Researcher: The target is a STAS-like domain-containing protein from Pseudomonadota: MKTISIANNFTKYPGGRYRKHGKGSGEEFRDVWLIPALQNNEQLTIELDGTAGYSSSFLEEAFGGLVRKGFKKDLVHRLIKFKANGPFRAYETMIWNYVDASPTETLRQS

The starting design is a 79-residue minibinder: SLFSEKQTERVLRALNQFQNKYEGQLTEKITDALNTLYVKVAFGEIPFEDLKREFRKAFIEEGAPRLLAVLISLLNAAQ

Predicted starting complex, target first:
Amino acid sequence: MKTISIANNFTKYPGGRYRKHGKGSGEEFRDVWLIPALQNNEQLTIELDGTAGYSSSFLEEAFGGLVRKGFKKDLVHRLIKFKANGPFRAYETMIWNYVDASPTETLRQS
Amino acid sequence: SLFSEKQTERVLRALNQFQNKYEGQLTEKITDALNTLYVKVAFGEIPFEDLKREFRKAFIEEGAPRLLAVLISLLNAAQ
Repeated sequence: MKTISIANNFTKYPGGRYRKHGKGSGEEFRDVWLIPALQNNEQLTIELDGTAGYSSSFLEEAFGGLVRKGFKKDLVHRLIKFKANGPFRAYETMIWNYVDASPTETLRQS
Repeated sequence: SLFSEKQTERVLRALNQFQNKYEGQLTEKITDALNTLYVKVAFGEIPFEDLKREFRKAFIEEGAPRLLAVLISLLNAAQ
């Protein structure tokens, strides 16, 4: 079991959706922190407090992007937990809405 | 730095709140401008008046003057 703080371990200023938007993107957080934990079947607790907040683009890419990468929604719910206080609790709600609304494993059509 | 640390935090919160509240009403170009300019604010790379000018340009080009007025009001209150 591992706990990370986005503010302390990643950035106080989470950015936009993709790396091309600059440092601290949802794509970067997903790829560097989330995917490795899921691949190793490790529970990860994420503290949301302490940042300047999160854009919808950041949250959707970081967490909805897990489902698009092929991780099952049930696995994400089992392995990812949040710590959030006061107004940061709304971000946890947004995250789960994005995960649950994301299409399950996309089948390529050729 | 063009902003103090506290000014930076307030402006970034305002940008996040705006994007989150109006999700679904923002064009791709406006969303890209929000994401790009957010990072410039976070790293102290843009003066406040230039930030507002860049948003005016993007929003007017996309035909969204009412959303622009909301954003400018939030930014002025945050600085």

Where do they meet?

Modeller: Mostly along target loops spanning Tyr13 to Arg17 and Thr51 to Ser55, and at nearby helical residues, including His21, Ser56, Ser57 and Tyr98. The binder presents its first two helices and a loop. Every structure and binding effect here is a model's prediction, with no assay behind it. Each variant is compared with the parent sequence, the best design up to that point.

Researcher: In binder helix 2, Val39 rests against target Gly22, and Phe43 against target Lys23. What is the verdict on Val39Leu with Phe43Trp?

Modeller: Looser binding is predicted. Neither new side chain can be placed reliably. Extra bulk may crowd this target loop, but either replacement could be responsible.

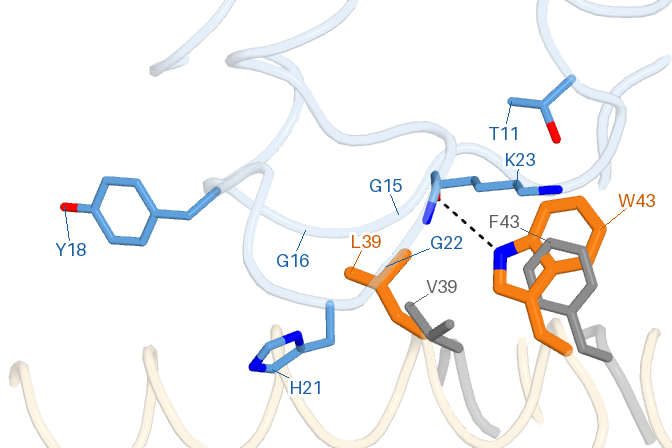
Val39Leu and Phe43Trp near target Gly22 and Lys23, with old side chains gray, new ones orange and target residues blue. Dashes in these pictures mark polar contacts in a single prediction; the discussion ignores those that don't recur across predictions.

Researcher: In binder helix 1, Glu5 forms a salt bridge with target Lys12, and Glu9 grazes target Tyr13. Does Glu5Lys with Glu9Gly favour or disfavour binding?

Modeller: The pair is predicted to disfavour it. Neither position holds a lasting target contact. The new lysine probably repels target Lys12, and glycine may also weaken the helix.

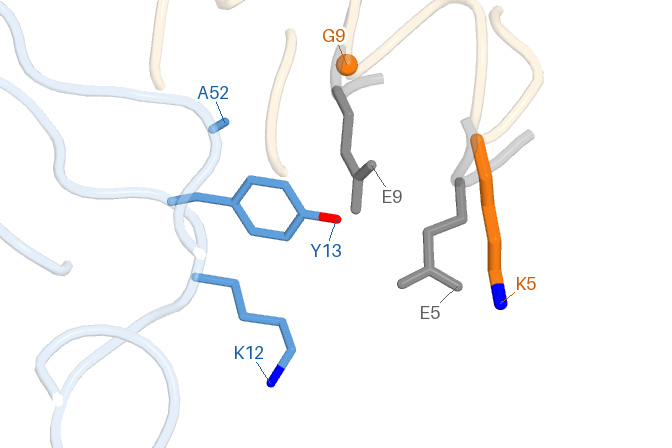
Glu5Lys and Glu9Gly with target Lys12, Tyr13 and Ala52.

Researcher: Binder Arg13, in helix 1, only brushes target Ala52. Could Arg13Val cost some grip?

Modeller: Yes, the modelled grip loosens, and the valine's placement is uncertain. So faint a contact hardly explains the loss, though valine's branching near the backbone may suit the helix poorly.

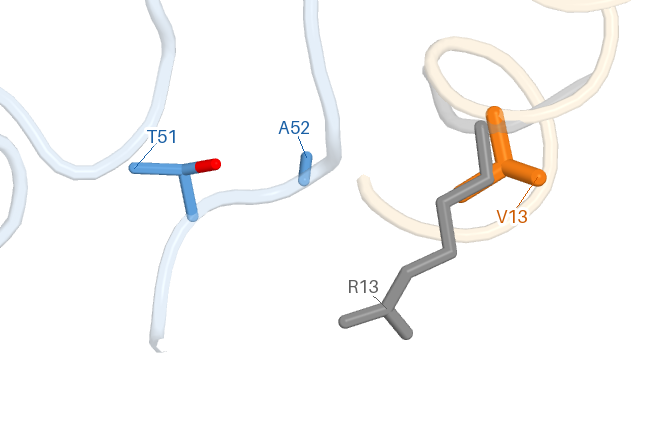
Arg13Val with target Thr51 and Ala52.

Researcher: In binder helix 1, Gln19 hydrogen-bonds to target Ser56 and Ser57, while Asn20 bonds to the target backbone at Tyr54 and Ser56. Does Gln19Ser with Asn20Ile make the association less stable?

Modeller: Yes, far less stable in the prediction, with no dependable bound arrangement. Serine is shorter and isoleucine's side chain cannot hydrogen-bond, so both may undo this polar network.

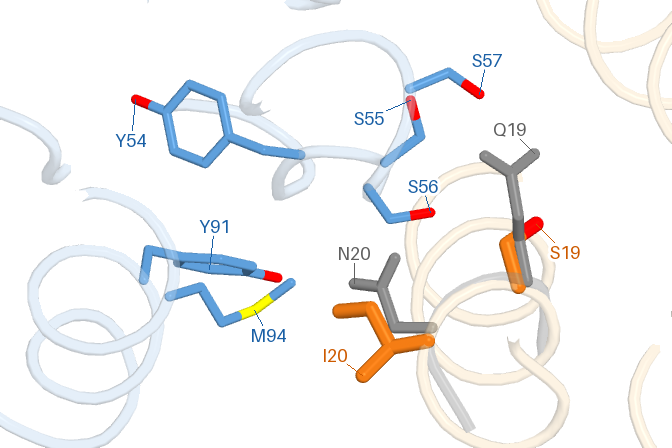
Gln19Ser and Asn20Ile laid onto the parent's pose, beside target Tyr54 to Ser57.

Researcher: Take binder Gln19 again, bonded to those target serines, and Val39, against target Gly22. With Gln19Phe and Val39Ser, would the complex be more or less stable?

Modeller: Less stable, by the model, which leaves both placements unresolved. Phenylalanine cannot make the amide's hydrogen bonds and serine offers less packing surface, so either could contribute.

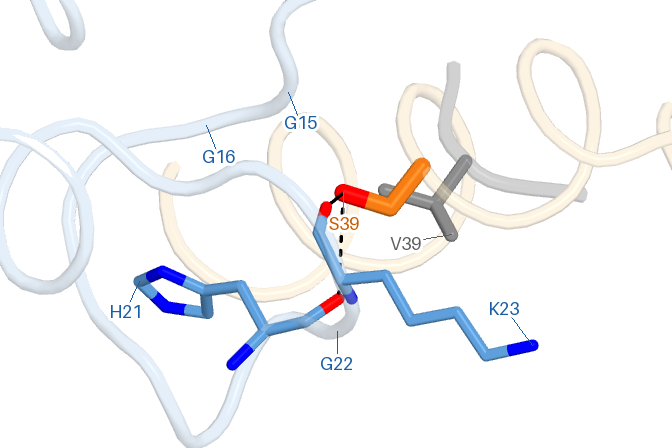
Val39Ser with target His21, Gly22 and Lys23.

Researcher: Binder Asn16, in helix 1, bonds to the backbone of target Ala52 and Ser55. Glu23, in the binder loop, touches target Ser56 and bonds to target Tyr98. Is binding tighter, looser or the same with Asn16Phe and Glu23Tyr?

Modeller: Much looser, as computed. No trustworthy pose emerges. Two added rings may be hard to accommodate, but their effects cannot be separated.

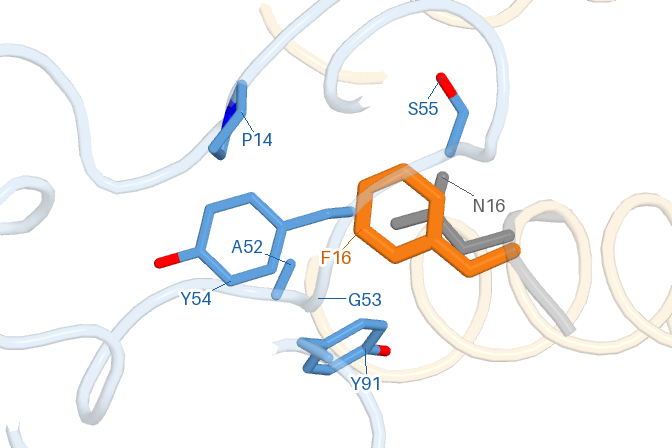
Asn16Phe laid onto the parent's pose, beside target Ala52 to Ser55.

Researcher: Binder Asn20 holds the target backbone, and binder Glu23 reaches target Tyr98. How does Asn20Ile with Glu23Thr bear on binding?

Modeller: It strongly disfavours predicted binding, and the new contacts are unclear. Both variants containing Asn20Ile fare badly, which casts suspicion on losing that amide without isolating it.

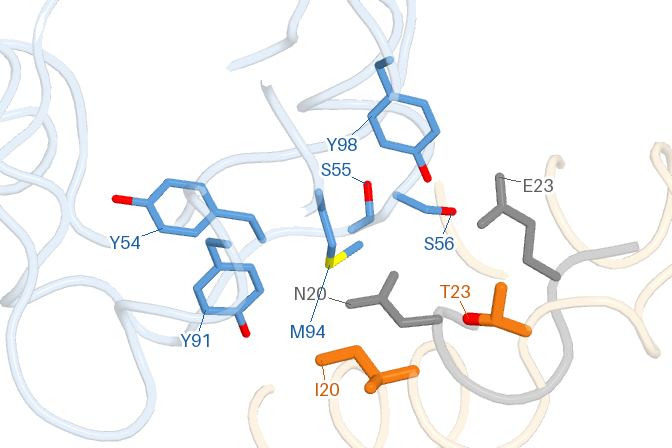
Asn20Ile and Glu23Thr with target Tyr54, Ser56 and Tyr98.

Researcher: Binder Thr31, in helix 2, just reaches target Ser57. Could Thr31Glu cost the binder some of its hold?

Modeller: No, the predicted hold tightens greatly, and this variant becomes the parent sequence. Glu31 forms a salt bridge with target Arg17 and a hydrogen bond with target Ser57, while binder Val39 gains contact with target His21. The longer, negatively charged side chain apparently ties together two stretches of the site.

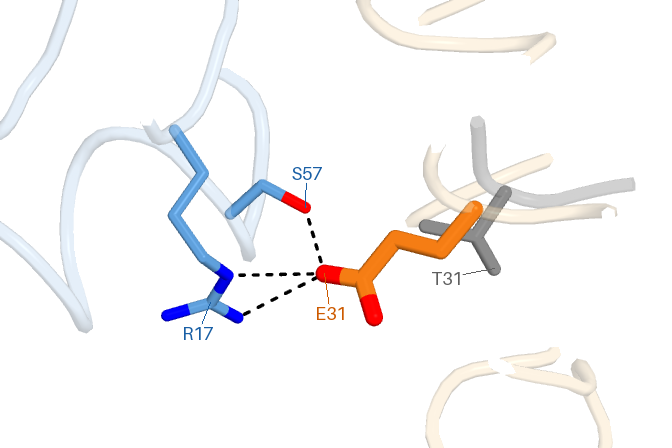
Thr31Glu with target Arg17 and Ser57.

Researcher: Binder Tyr38, in helix 2, lies over target Pro14 and Gly15 and bonds to the proline's backbone. Would Tyr38Ser leave the complex more or less stable?

Modeller: Far less stable, the model predicts. Serine makes no persistent target contact. Binder Asp32 also loses a salt bridge to target Lys20, and binder Val39 parts from target His21. The ring probably covers this loop while carrying its hydroxyl to the backbone, a distance serine cannot span.

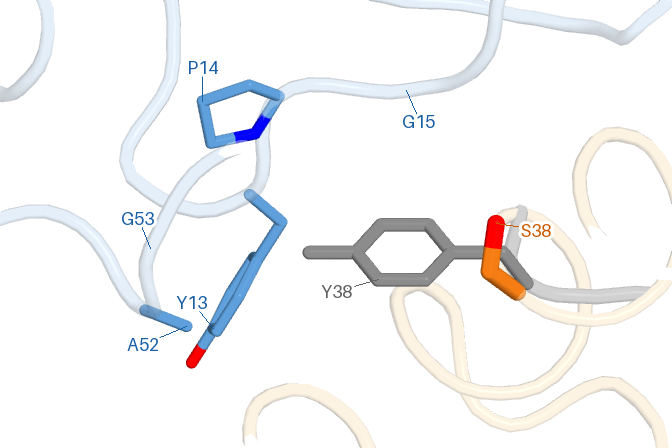
Tyr38Ser with target Tyr13, Pro14 and Gly15.

Researcher: Binder Leu12, in helix 1, leans on target Tyr13, and binder Phe43 on target Lys23. What is the verdict on Leu12Val with Phe43Gln?

Modeller: Tighter in the prediction, so both join Thr31Glu in the parent sequence. Val12 still meets target Tyr13, while Gln43 only skims target Lys23. Binder Thr8 and Tyr38 also pick up contact with target Tyr13. Smaller neighbours may let the helices settle around that ring, though neither replacement can take the credit alone.

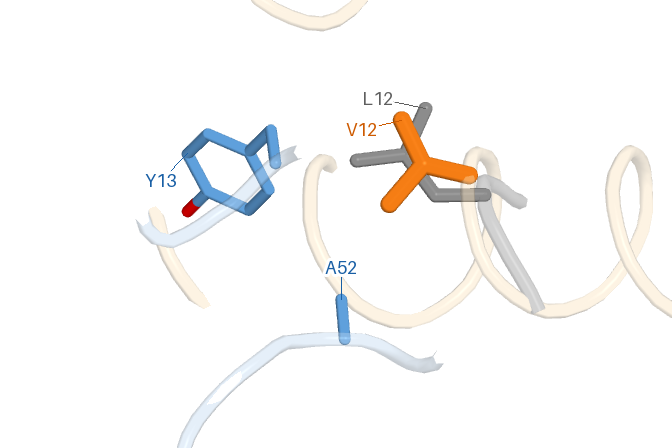
Leu12Val with target Tyr13 and Ala52.

Researcher: In binder helix 2, Asn35 touches target Gly16 and His21 and bonds to target Ser57, while Tyr38 covers target Tyr13 to Gly15. Does Asn35Tyr with Tyr38Met favour or disfavour binding?

Modeller: It is expected to disfavour binding strongly. Tyr35 keeps the bond to target Ser57 and spreads onto target Gly15 and Ser55, but Met38 scarcely reaches the loop, and binder Glu23 loses its packing. A ring at position 35 seemingly cannot make up for the one removed at 38.

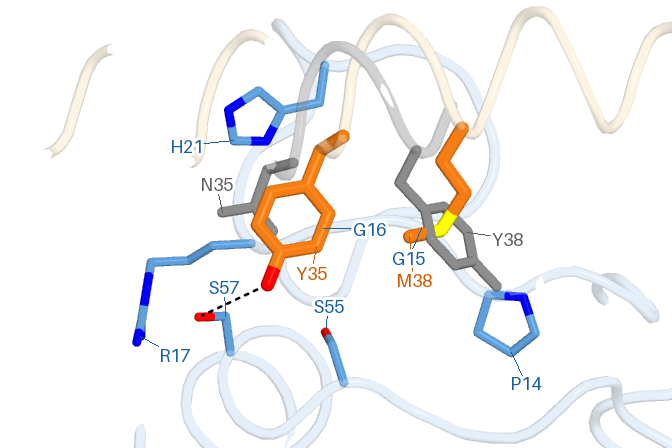
Asn35Tyr and Tyr38Met with target Pro14, Gly15, His21 and Ser57.

Researcher: Binder Asn16 now bonds to the backbone of target Ala52 and sits against target Tyr54 and Ser55. Could Asn16Gly cost some grip?

Modeller: No, the computed grip stays about as before, and the parent sequence is retained. Gly16 only brushes target Ser55, while binder Asn20 gains packing against target Ser56. The hydrogen bond from position 16 appears dispensable.

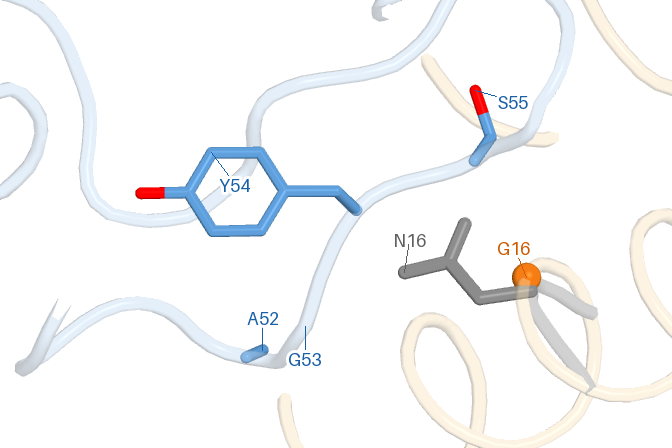
Asn16Gly with target Ala52 to Ser55.

Researcher: Binder Arg13 now rests on target Ala52, and binder Glu31 engages target Arg17 and Ser57. Does Arg13Asn with Glu31Asp make the association less stable?

Modeller: Yes, the modelled association weakens. Asn13 grazes target Ala52 and Gly53, and Asp31 has no consistent target partner. Aspartate keeps the charge but is one carbon shorter, which suggests that reach matters. Losing binder Arg13 may contribute too.

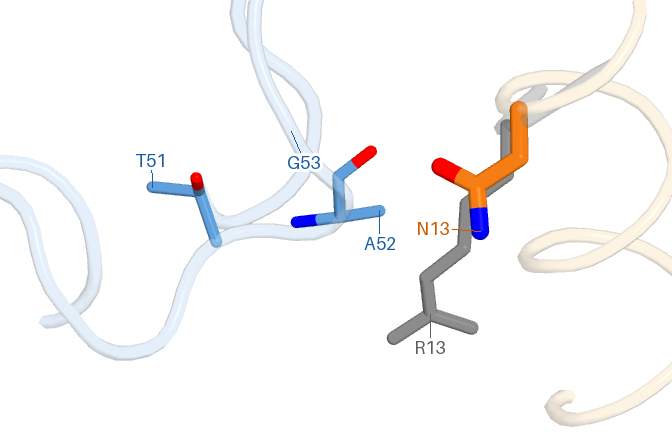
Arg13Asn with target Thr51, Ala52 and Gly53.

Researcher: Binder Glu23 lies against target Ser56 and Tyr98, hydrogen-bonding to the latter. If Glu23Phe went in, would the complex be more or less stable?

Modeller: About equally stable in the prediction, so it is not carried forward. Phe23 contacts target Ser56, Ser57, Glu60 and Tyr98. Binder Gln19 loses a bond to target Ser56 as binder Asn20 gains one. Broader packing plausibly offsets the glutamate's lost hydrogen bond.

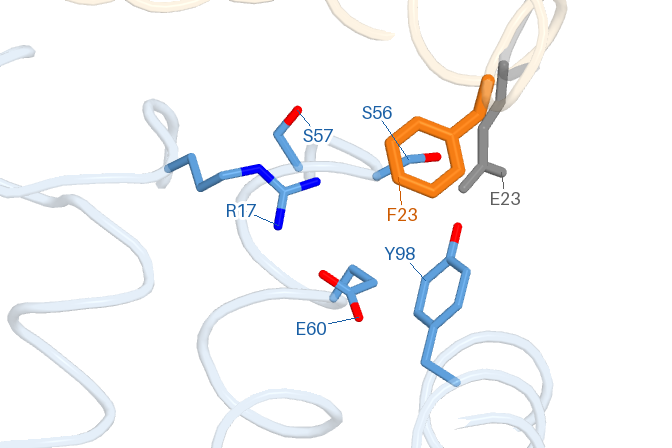
Glu23Phe with target Ser56, Ser57, Glu60 and Tyr98.

Researcher: Binder Asn20 bonds to the backbone of target Tyr54 and Ser56, and Ala42, in binder helix 2, touches target Tyr13. Tighter, looser or the same with Asn20Val and Ala42Ile?

Modeller: Far looser, as modelled, and the binder shifts. Val20 merely skims target Ser56, Met94 and Tyr98. Ile42 meets target Tyr13 and Ala52, but binder Thr8, Val12 and Arg13 lose their packing there. Binder Asn16 and Asn35 find new backbone bonds, evidently too little to compensate. The missing amide, the added bulk or both may drive the shift.

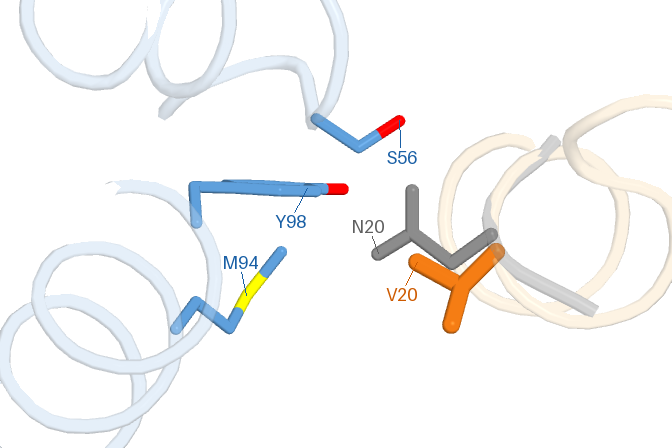
Asn20Val near target Ser56, Met94 and Tyr98, with the parent binder laid onto the new pose.

Researcher: Return to binder Asn16, with its bond to the backbone of target Ala52. Does Asn16Ile favour or disfavour binding?

Modeller: It is predicted to do neither, and the parent sequence stands. Ile16 lies against target Gly53 and Tyr54. As with glycine, the position seems to manage without a polar side chain.

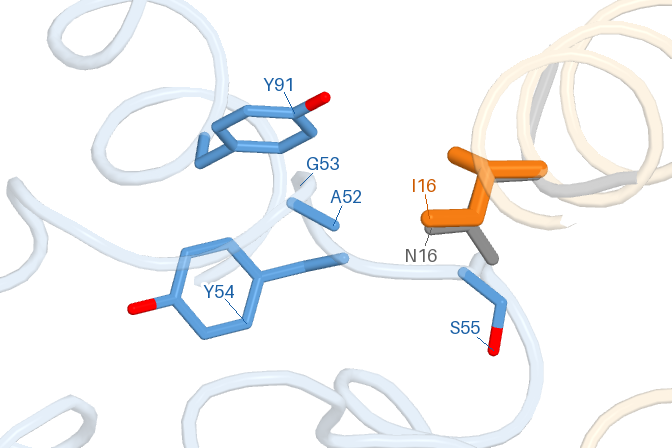
Asn16Ile with target Ala52 to Ser55 and Tyr91.

Researcher: Binder Asn16 and Asn20 both bond to the target backbone between Ala52 and Ser56. Does Asn16Trp with Asn20Gln destabilise the association?

Modeller: Yes, predicted stability falls sharply. Trp16 covers target Gly53 to Ser55, while Gln20 touches target Met94 and makes neither of the asparagine's backbone bonds. Binder Gln19 also loses bonds to target Ser56 and the Ser57 backbone. Glutamine may be too long to position its amide, and tryptophan may add crowding.

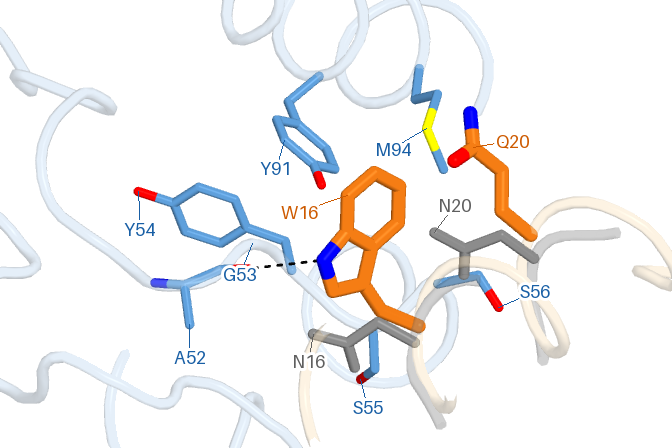
Asn16Trp and Asn20Gln with target Gly53 to Ser56 and Met94.

Researcher: Which design ranks highest overall?

Modeller: The one carrying Leu12Val, Thr31Glu and Phe43Gln, which has a confidently modelled interface and is predicted to bind far better than the start. Its sequence is: SLFSEKQTERVVRALNQFQNKYEGQLTEKIEDALNTLYVKVAQGEIPFEDLKREFRKAFIEEGAPRLLAVLISLLNAAQ

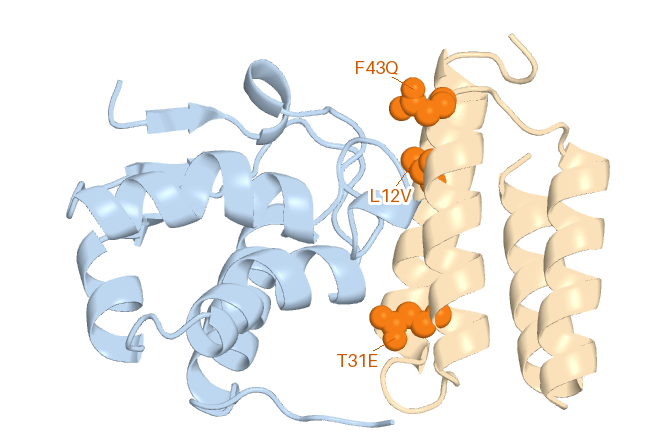
The whole final complex, with the target pale blue, the binder pale orange and side chains that differ from the start as orange spheres.

Researcher: What does this target want from a binder?

Modeller: The predictions favour side chains with the right reach for its loops. The clearest cases, each supported by a single replacement, are glutamate at binder position 31, joining target Arg17 and Ser57, and tyrosine at 38, covering target Tyr13 to Gly15 and bonding to the backbone.

They also favour binder Asn20 against the backbone of target Tyr54 and Ser56, with binder Gln19 beside it. Every variant lacking Asn20 ranks far lower, although each carries a second replacement. Arginine is preferred at binder position 13, and Val12 with Gln43 is favoured as a pair, with binder Thr8, Val12 and Ala42 gathered around target Tyr13.

There is latitude at binder position 16, which accepts glycine or isoleucine, and at 23, which accepts phenylalanine. The predictions argue against shortening binder residues 31 or 38, or replacing Asn20. More tentatively, since the evidence comes from pairs, they discourage large rings at 16, added bulk at 39, 42 and 43, and a positive charge facing target Lys12.